# Shaping a minibinder for a right-handed beta helix

The target is a right-handed beta helix domain-containing protein from a bony vertebrate, and its sequence here may represent a single domain. The binding site spans beta strands and neighbouring loops, mixing aromatic and aliphatic side chains with polar and charged ones.

Target sequence: MYSGVEISSGSNPKIRRNNIWGGQNGGIFIYSSGLGFIEDNEIYDNAMAGVWIMTDSNPTLRRNKIHDGRDSGIRISNGGRGLLEENDISRNAQAGVLIYDYSHPILRKNKIFEGFAVGIAVINHASATLEGNQIFNNRYRGLFLAFGVNVKMKGTHKDSHIFF

Starting minibinder, 91 residues: MTNEEVTYLFLKSLYENDKRLLKQIKKLAKKEKKTEEDLHFVEKVLSSVKGDIELVSRFLGPDSEMVKELKKIEKEVKKALKEFKKKVAEQ

The two are predicted to dock like this:
């Protein structure tokens, strides 16, 4: 209940088809070069980020539903990476995906929508490759960039709003 | 909305969530027994608040009201962490 799933120290588990919800905690924490295949999970009603990727970690997140959280859907920080593909990220209180502090993930074919702040934020020397994502109906903006970031956009990103 | 307005609202959402997390810590503080899971939760919240202070400071400056408020939250979380560590050790 308090603890979500934790992945660290280079471990590479498969986490599939779970419901991860807790009201008072985050969903999945990945740190200290953690890896992992996180697929087809529903991650919701968490007080902290649904998934938080930190400290040079590099997981693969595929086809997860990450919604109704009180933080960002996904946070990626402190050199975090990751391949985020075909996830549904919605109705989270902060960003759908918050990418900061020298992180550099790849986001492909995700839906990021109906959020209560921004869709994707890339901040403070982070970079990201965004490919074919659908970013729409987020309260403030679709895409928010600040402080020396590098974002590669490939394919069509419907309803995105870019500003610094 | 202007870029400045969107920025401020986004930063405020970080702050509001840290406030909410502090409230949860205060609820846990009222329990007679503290668990290792309680302690770990407080540690995670401290990490979140520290990170948010750095982000907000870059946008608004270290002397802004929001950074000052976040630093107050950080102090309260640190105090709670100390108390929770002590309680867990005593039990």

Every structure and outcome here is a model's prediction, and none has been checked by experiment.

The binder presents two helices to the site. Helix 1 runs from the target's Tyr140 and Phe144 toward its Arg70, while helix 2 runs from the target's Glu6, past Trp52, to Phe147. Each step makes substitutions in the incumbent, the best design so far, and they are kept only if predicted binding improves.

## Step 1: L9F/L28R

L9F/L28R is predicted to make the binder less potent than the starting design. On helix 1, Phe9 rests against target Tyr140 as leucine did, and Arg28 reaches target Gln24 where leucine had no stable partner. Binder His40 loses its hydrogen bond and packing with target Glu6, which may explain the decline.

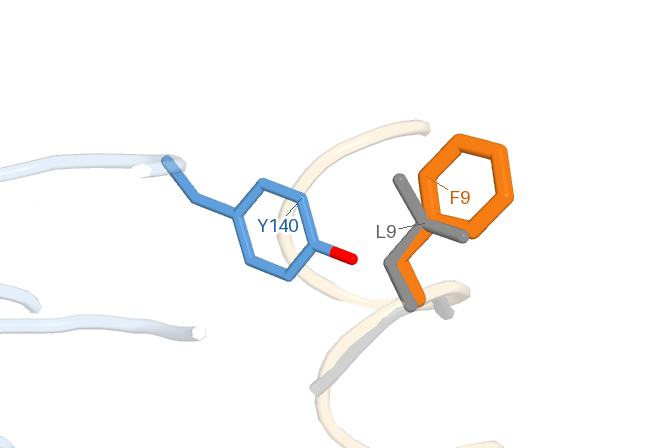
L9F beside target Tyr140, with the old side chain gray, the new one orange and the target blue. Here and below, any dashes link polar atoms that lie close in one sampled model; some don't hold up in repeat predictions, and the text doesn't count them.

## Step 2: S13Y/R58H

The computed outcome for S13Y/R58H, against the incumbent, is a large loss. Previously, the backbone of binder Ser13 hydrogen-bonded to target Gln94, and binder Arg58 to target Asn124. The variant cannot be placed reliably, so its contacts offer no explanation.

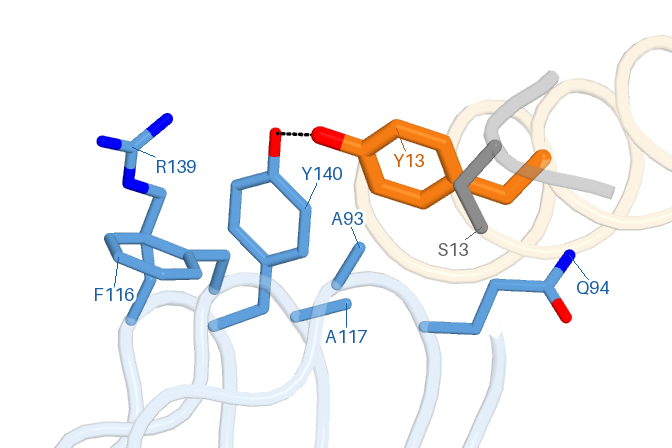
S13Y among target Gln94, Phe116, Ala117 and Tyr140.

## Step 3: K44I/V45L

Modelled with the target, K44I/V45L appears to be a weaker binder. On helix 2, Ile44 lies against target Phe29, Trp52 and Met54 but gives up lysine's salt bridge to Glu6. Leu45 loses valine's contact with target Met48, and binder Asp52 loses its salt bridge to target Arg75. The new hydrophobic contacts apparently cannot compensate.

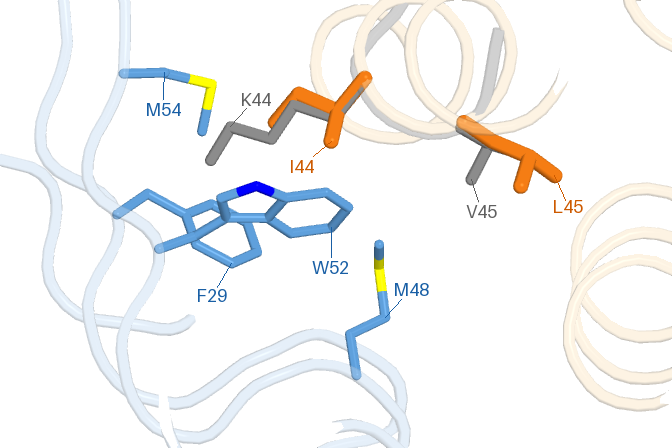
K44I/V45L near target Phe29, Met48, Trp52 and Met54, with the old binder overlaid on the new pose.

## Step 4: K44R/E54S

Were the binder to take on K44R/E54S, predicted binding would improve. Arg44 preserves the salt bridge to target Glu6 and the contacts with Phe29 and Met48, while also reaching Asn25. Ser54 removes a negative charge close to target Asp101. Broader contact, reduced repulsion or both could be responsible, and both substitutions carry forward.

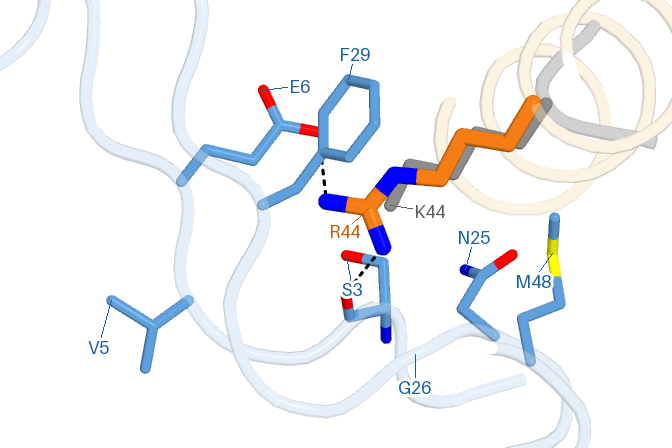
K44R with target Glu6, Asn25, Phe29 and Met48.

## Step 5: S47L

S47L is expected to make the binder more potent than the incumbent. Serine only grazed target Trp52, whereas leucine settles against it, plausibly covering more of the ring with nonpolar surface. Binder Glu37 also gains contact with target Ser3, amid other small adjustments. This substitution comes alone, so it earns the credit, and it is kept.

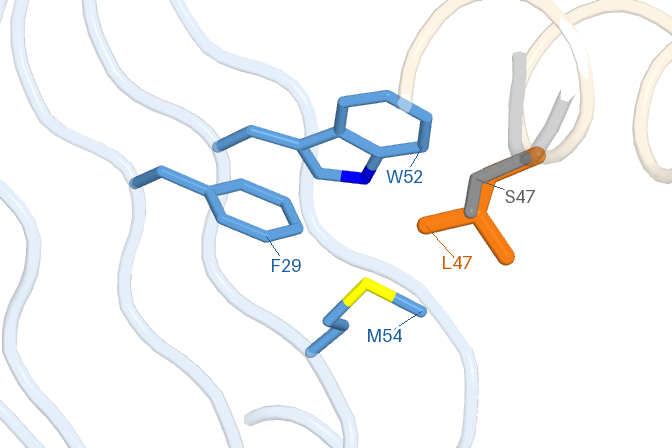
S47L beside target Phe29, Trp52 and Met54.

## Step 6: R20D/R44Y

With the incumbent as the comparison, the predicted outcome for R20D/R44Y is a large loss. Binder Arg20 hydrogen-bonded to the backbone of target Ala47 and Arg70, but the short aspartate scarcely reaches Arg70. Tyr44 hydrogen-bonds to target Glu6 yet cannot form a salt bridge. Either change could be costly.

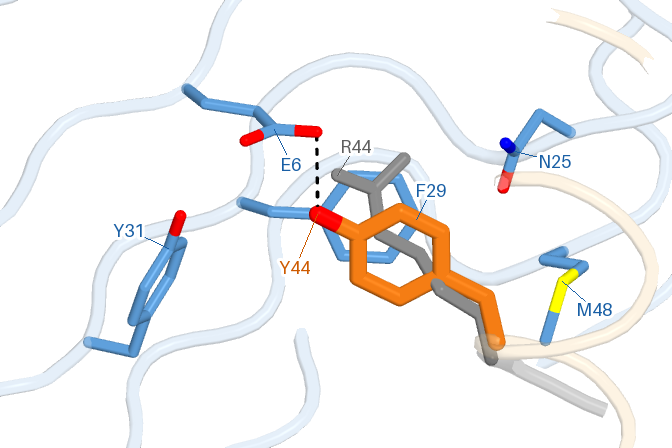
R44Y with target Glu6, Phe29 and Met48.

## Step 7: V6L/L14V

The modelled V6L/L14V variant seems to bind more weakly. Leu6 adds target Tyr140 to an existing contact with Arg141. Leucine at binder position 14 brushed target Arg75, Gln94 and Leu98, while valine brushes only Gln94. Shortening an already loose side chain may hurt, as may binder Leu55 losing contact with target Tyr100.

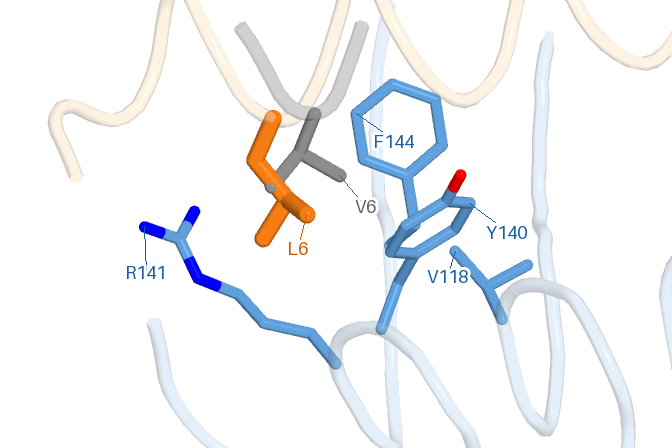
V6L near target Tyr140, Arg141 and Phe144.

## Step 8: L55F

If the binder took on L55F, computed binding would hardly change. Phenylalanine meets the same target residues as leucine, Tyr100 and Ile123. Hydrogen bonds appear elsewhere, to target Gln94 and Asn25, but the salt bridge to target Arg75 disappears, perhaps cancelling the benefit. Leucine stays.

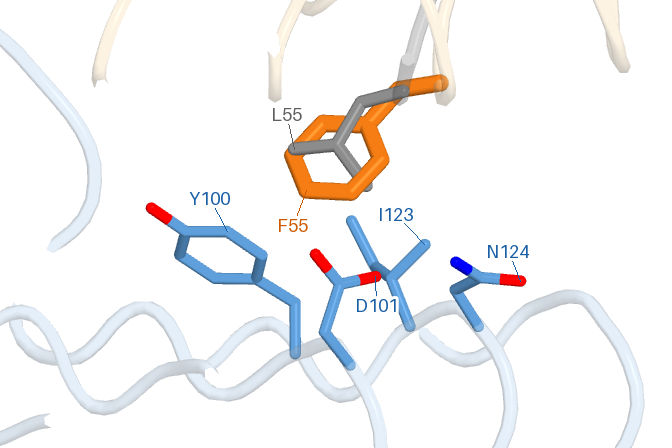
L55F beside target Tyr100 and Ile123.

## Step 9: L14F/H40S

L14F/H40S is predicted to render the binder more potent. Phe14 sits against target Gln94 and Leu98, which leucine only skimmed, and nearby binder Phe10 gains target Ala95 and Ala117. Ser40 hydrogen-bonds to target Asn25, where histidine made little contact. Together with step 7, this suggests that position 14 has room to fill, although neither step isolates it. Both substitutions join the incumbent.

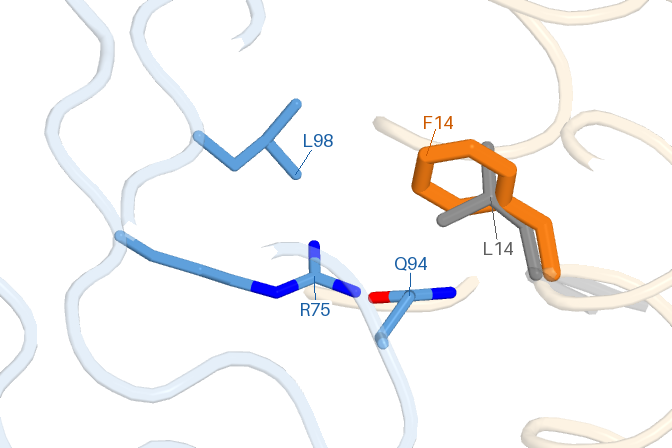
L14F with target Arg75, Gln94 and Leu98.

## Step 10: L21K/R58P

The computed outcome for L21K/R58P is a wash, so neither is kept. Lys21 retains leucine's contact with target Met48 and forms a salt bridge to Asp71, but also approaches the positive Arg75. Pro58 still touches target Phe147 while losing arginine's hydrogen bond to Asn124. Gains and costs may balance.

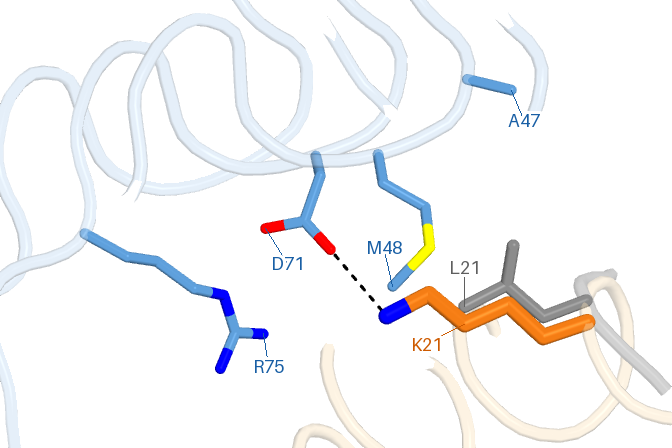
L21K among target Met48, Asp71 and Arg75.

## Step 11: M1R

In the modelled complex, M1R looks no different as a binder. Either side chain in this terminal loop leans on target Tyr140, and the backbone hydrogen bond to target Arg141 survives. The new charge lies near target Arg139 with no evident net cost. Methionine stays.

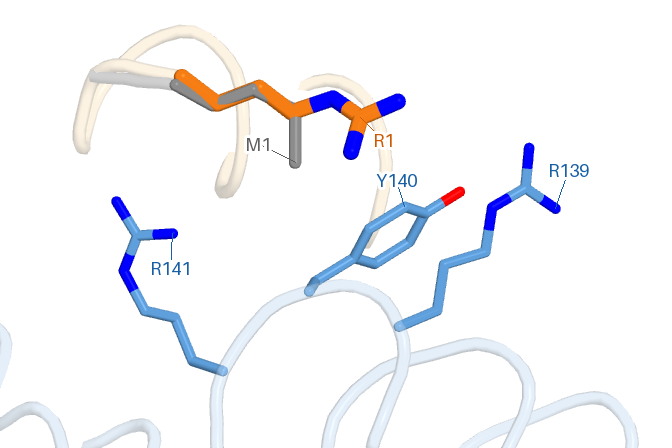
M1R beside target Arg139, Tyr140 and Arg141.

## Step 12: S40E/S48D

Were the binder to adopt S40E/S48D, predicted binding would fall sharply. Glu40 forfeits serine's hydrogen bond to target Asn25 and sits near the negative Glu6. Asp48 trades target Trp52 for Met48 and forms a salt bridge to Arg75, but also nears Asp71. Repulsion from the target's acids probably outweighs the new bridge.

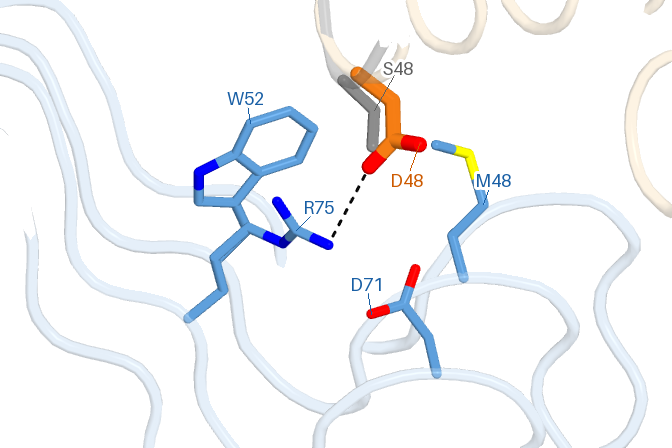
S48D among target Met48, Trp52, Asp71 and Arg75.

## Step 13: F41Q

F41Q is expected to leave the binder about as potent as the incumbent. Glutamine keeps contact with target Gln24 and Asn25 but lets go of Met48, while binder Arg44 gains a hydrogen bond to the backbone of target Asn25. The ring seems dispensable beside this polar loop, but without a gain, phenylalanine remains.

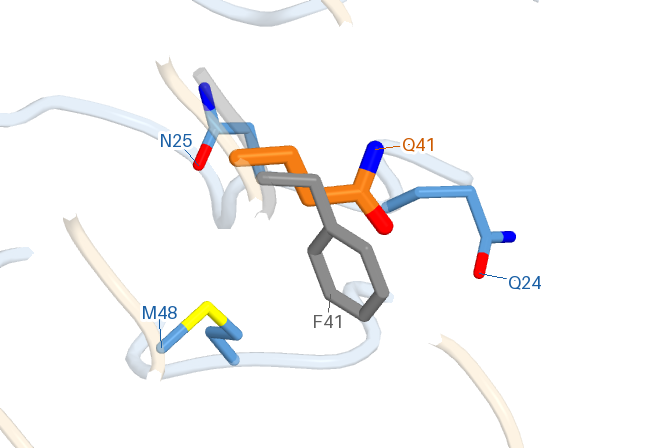
F41Q with target Gln24, Asn25 and Met48.

## Step 14: T2S/R44E

Against the incumbent, the predicted result of T2S/R44E is a large loss. Binder position 2 only grazes target Arg141 before and after. Glu44 loses the salt bridge to target Glu6 and moves to Tyr31, Ser32 and Thr55 as the binder shifts on the target. Charge reversal is the likelier cause.

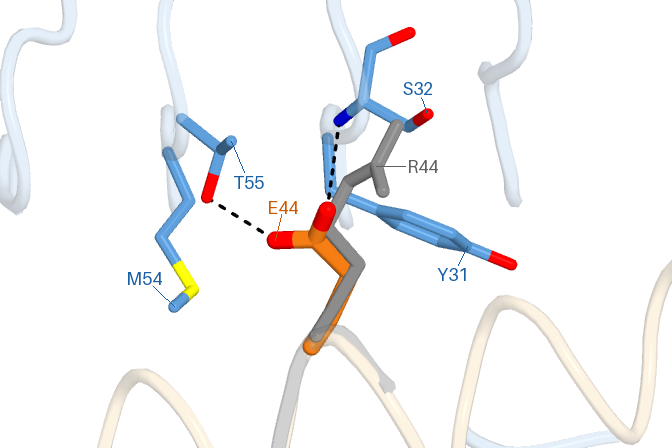
R44E near target Tyr31, Ser32 and Thr55, with the old binder overlaid on the new pose.

## Step 15: F10V/D38E

Modelled in complex, F10V/D38E appears to be a far weaker binder. Binder Phe10 nestled among target Ala95, Ala117, Val118, Ala121 and Phe144, whereas valine retains only Phe144. Glu38 also loses aspartate's hydrogen bond to target Gln24. Vacating the hydrophobic patch probably matters more, though the two effects are not separated.

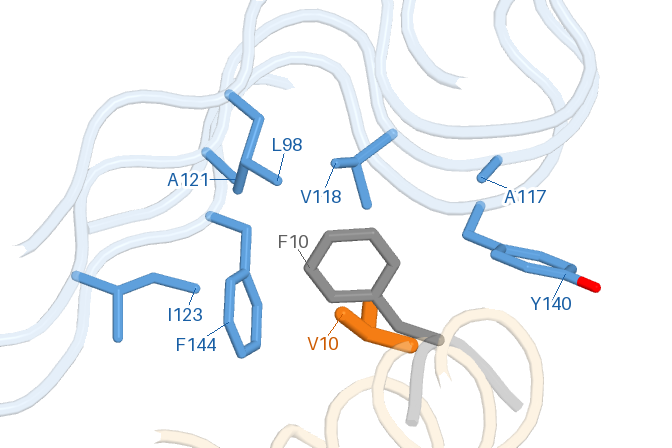
F10V among target Ala117, Val118, Ala121 and Phe144.

## Step 16: L9M/R20Y

Were the binder to take on L9M/R20Y, computed binding would stay about level. Met9 keeps leucine's contact with target Tyr140. Tyr20 lies against target Arg70 without arginine's hydrogen bonds to the target backbone. Binder Asn17 may compensate by switching its hydrogen bonding from target Asp71 to Ala47 and Arg70. Neither substitution is kept.

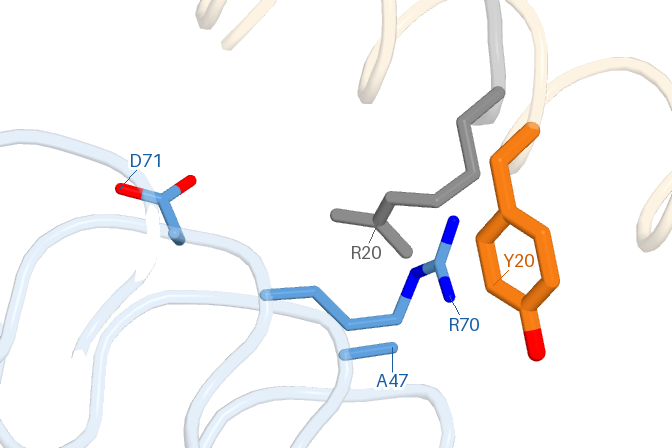
R20Y beside target Ala47, Arg70 and Asp71.

## The resulting design

The best design carries L14F/H40S/K44R/S47L/E54S. It is predicted to bind far better than the starting design, with a confidently modelled interface.

Final sequence: MTNEEVTYLFLKSFYENDKRLLKQIKKLAKKEKKTEEDLSFVERVLLSVKGDISLVSRFLGPDSEMVKELKKIEKEVKKALKEFKKKVAEQ

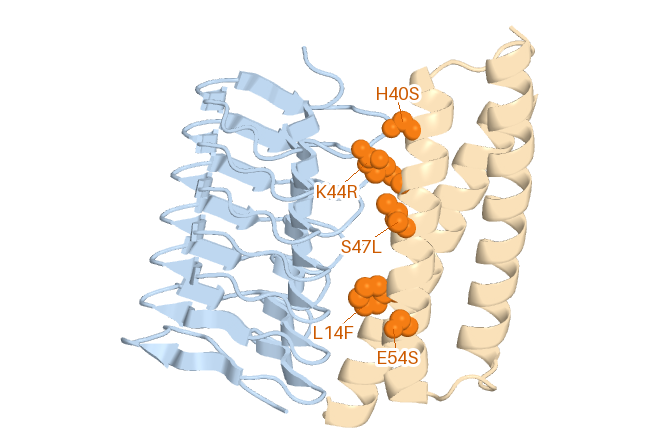
The whole final complex, with the target pale blue, the binder pale orange and side chains that differ from the start as orange spheres.

## What this target wants from a binder

On helix 1, the predictions favor large hydrophobic side chains: Phe10 in the patch around target Val118 and Phe144, and Phe14 against target Gln94 and Leu98. On helix 2, they favor Leu47 against target Trp52, the only gain traced to a single substitution. Binder Leu55 and Phe59 cover the nonpolar surface around target Ile123.

For polar contacts, they favor a positive side chain at position 44, facing target Glu6, with arginine in the best design. Every variant lacking that charge fares worse, though each carries a second substitution. Small neutral residues appear to suit positions 40 and 54, while binder Asp52 pairs with target Arg75. Positions 1, 41 and 55 each tolerate the replacement tried.

The predictions argue against shrinking positions 10 or 14, and against acids at 40, 44 or 48, near the target's own acids. A new salt bridge is no guarantee of a gain when a like charge sits beside it.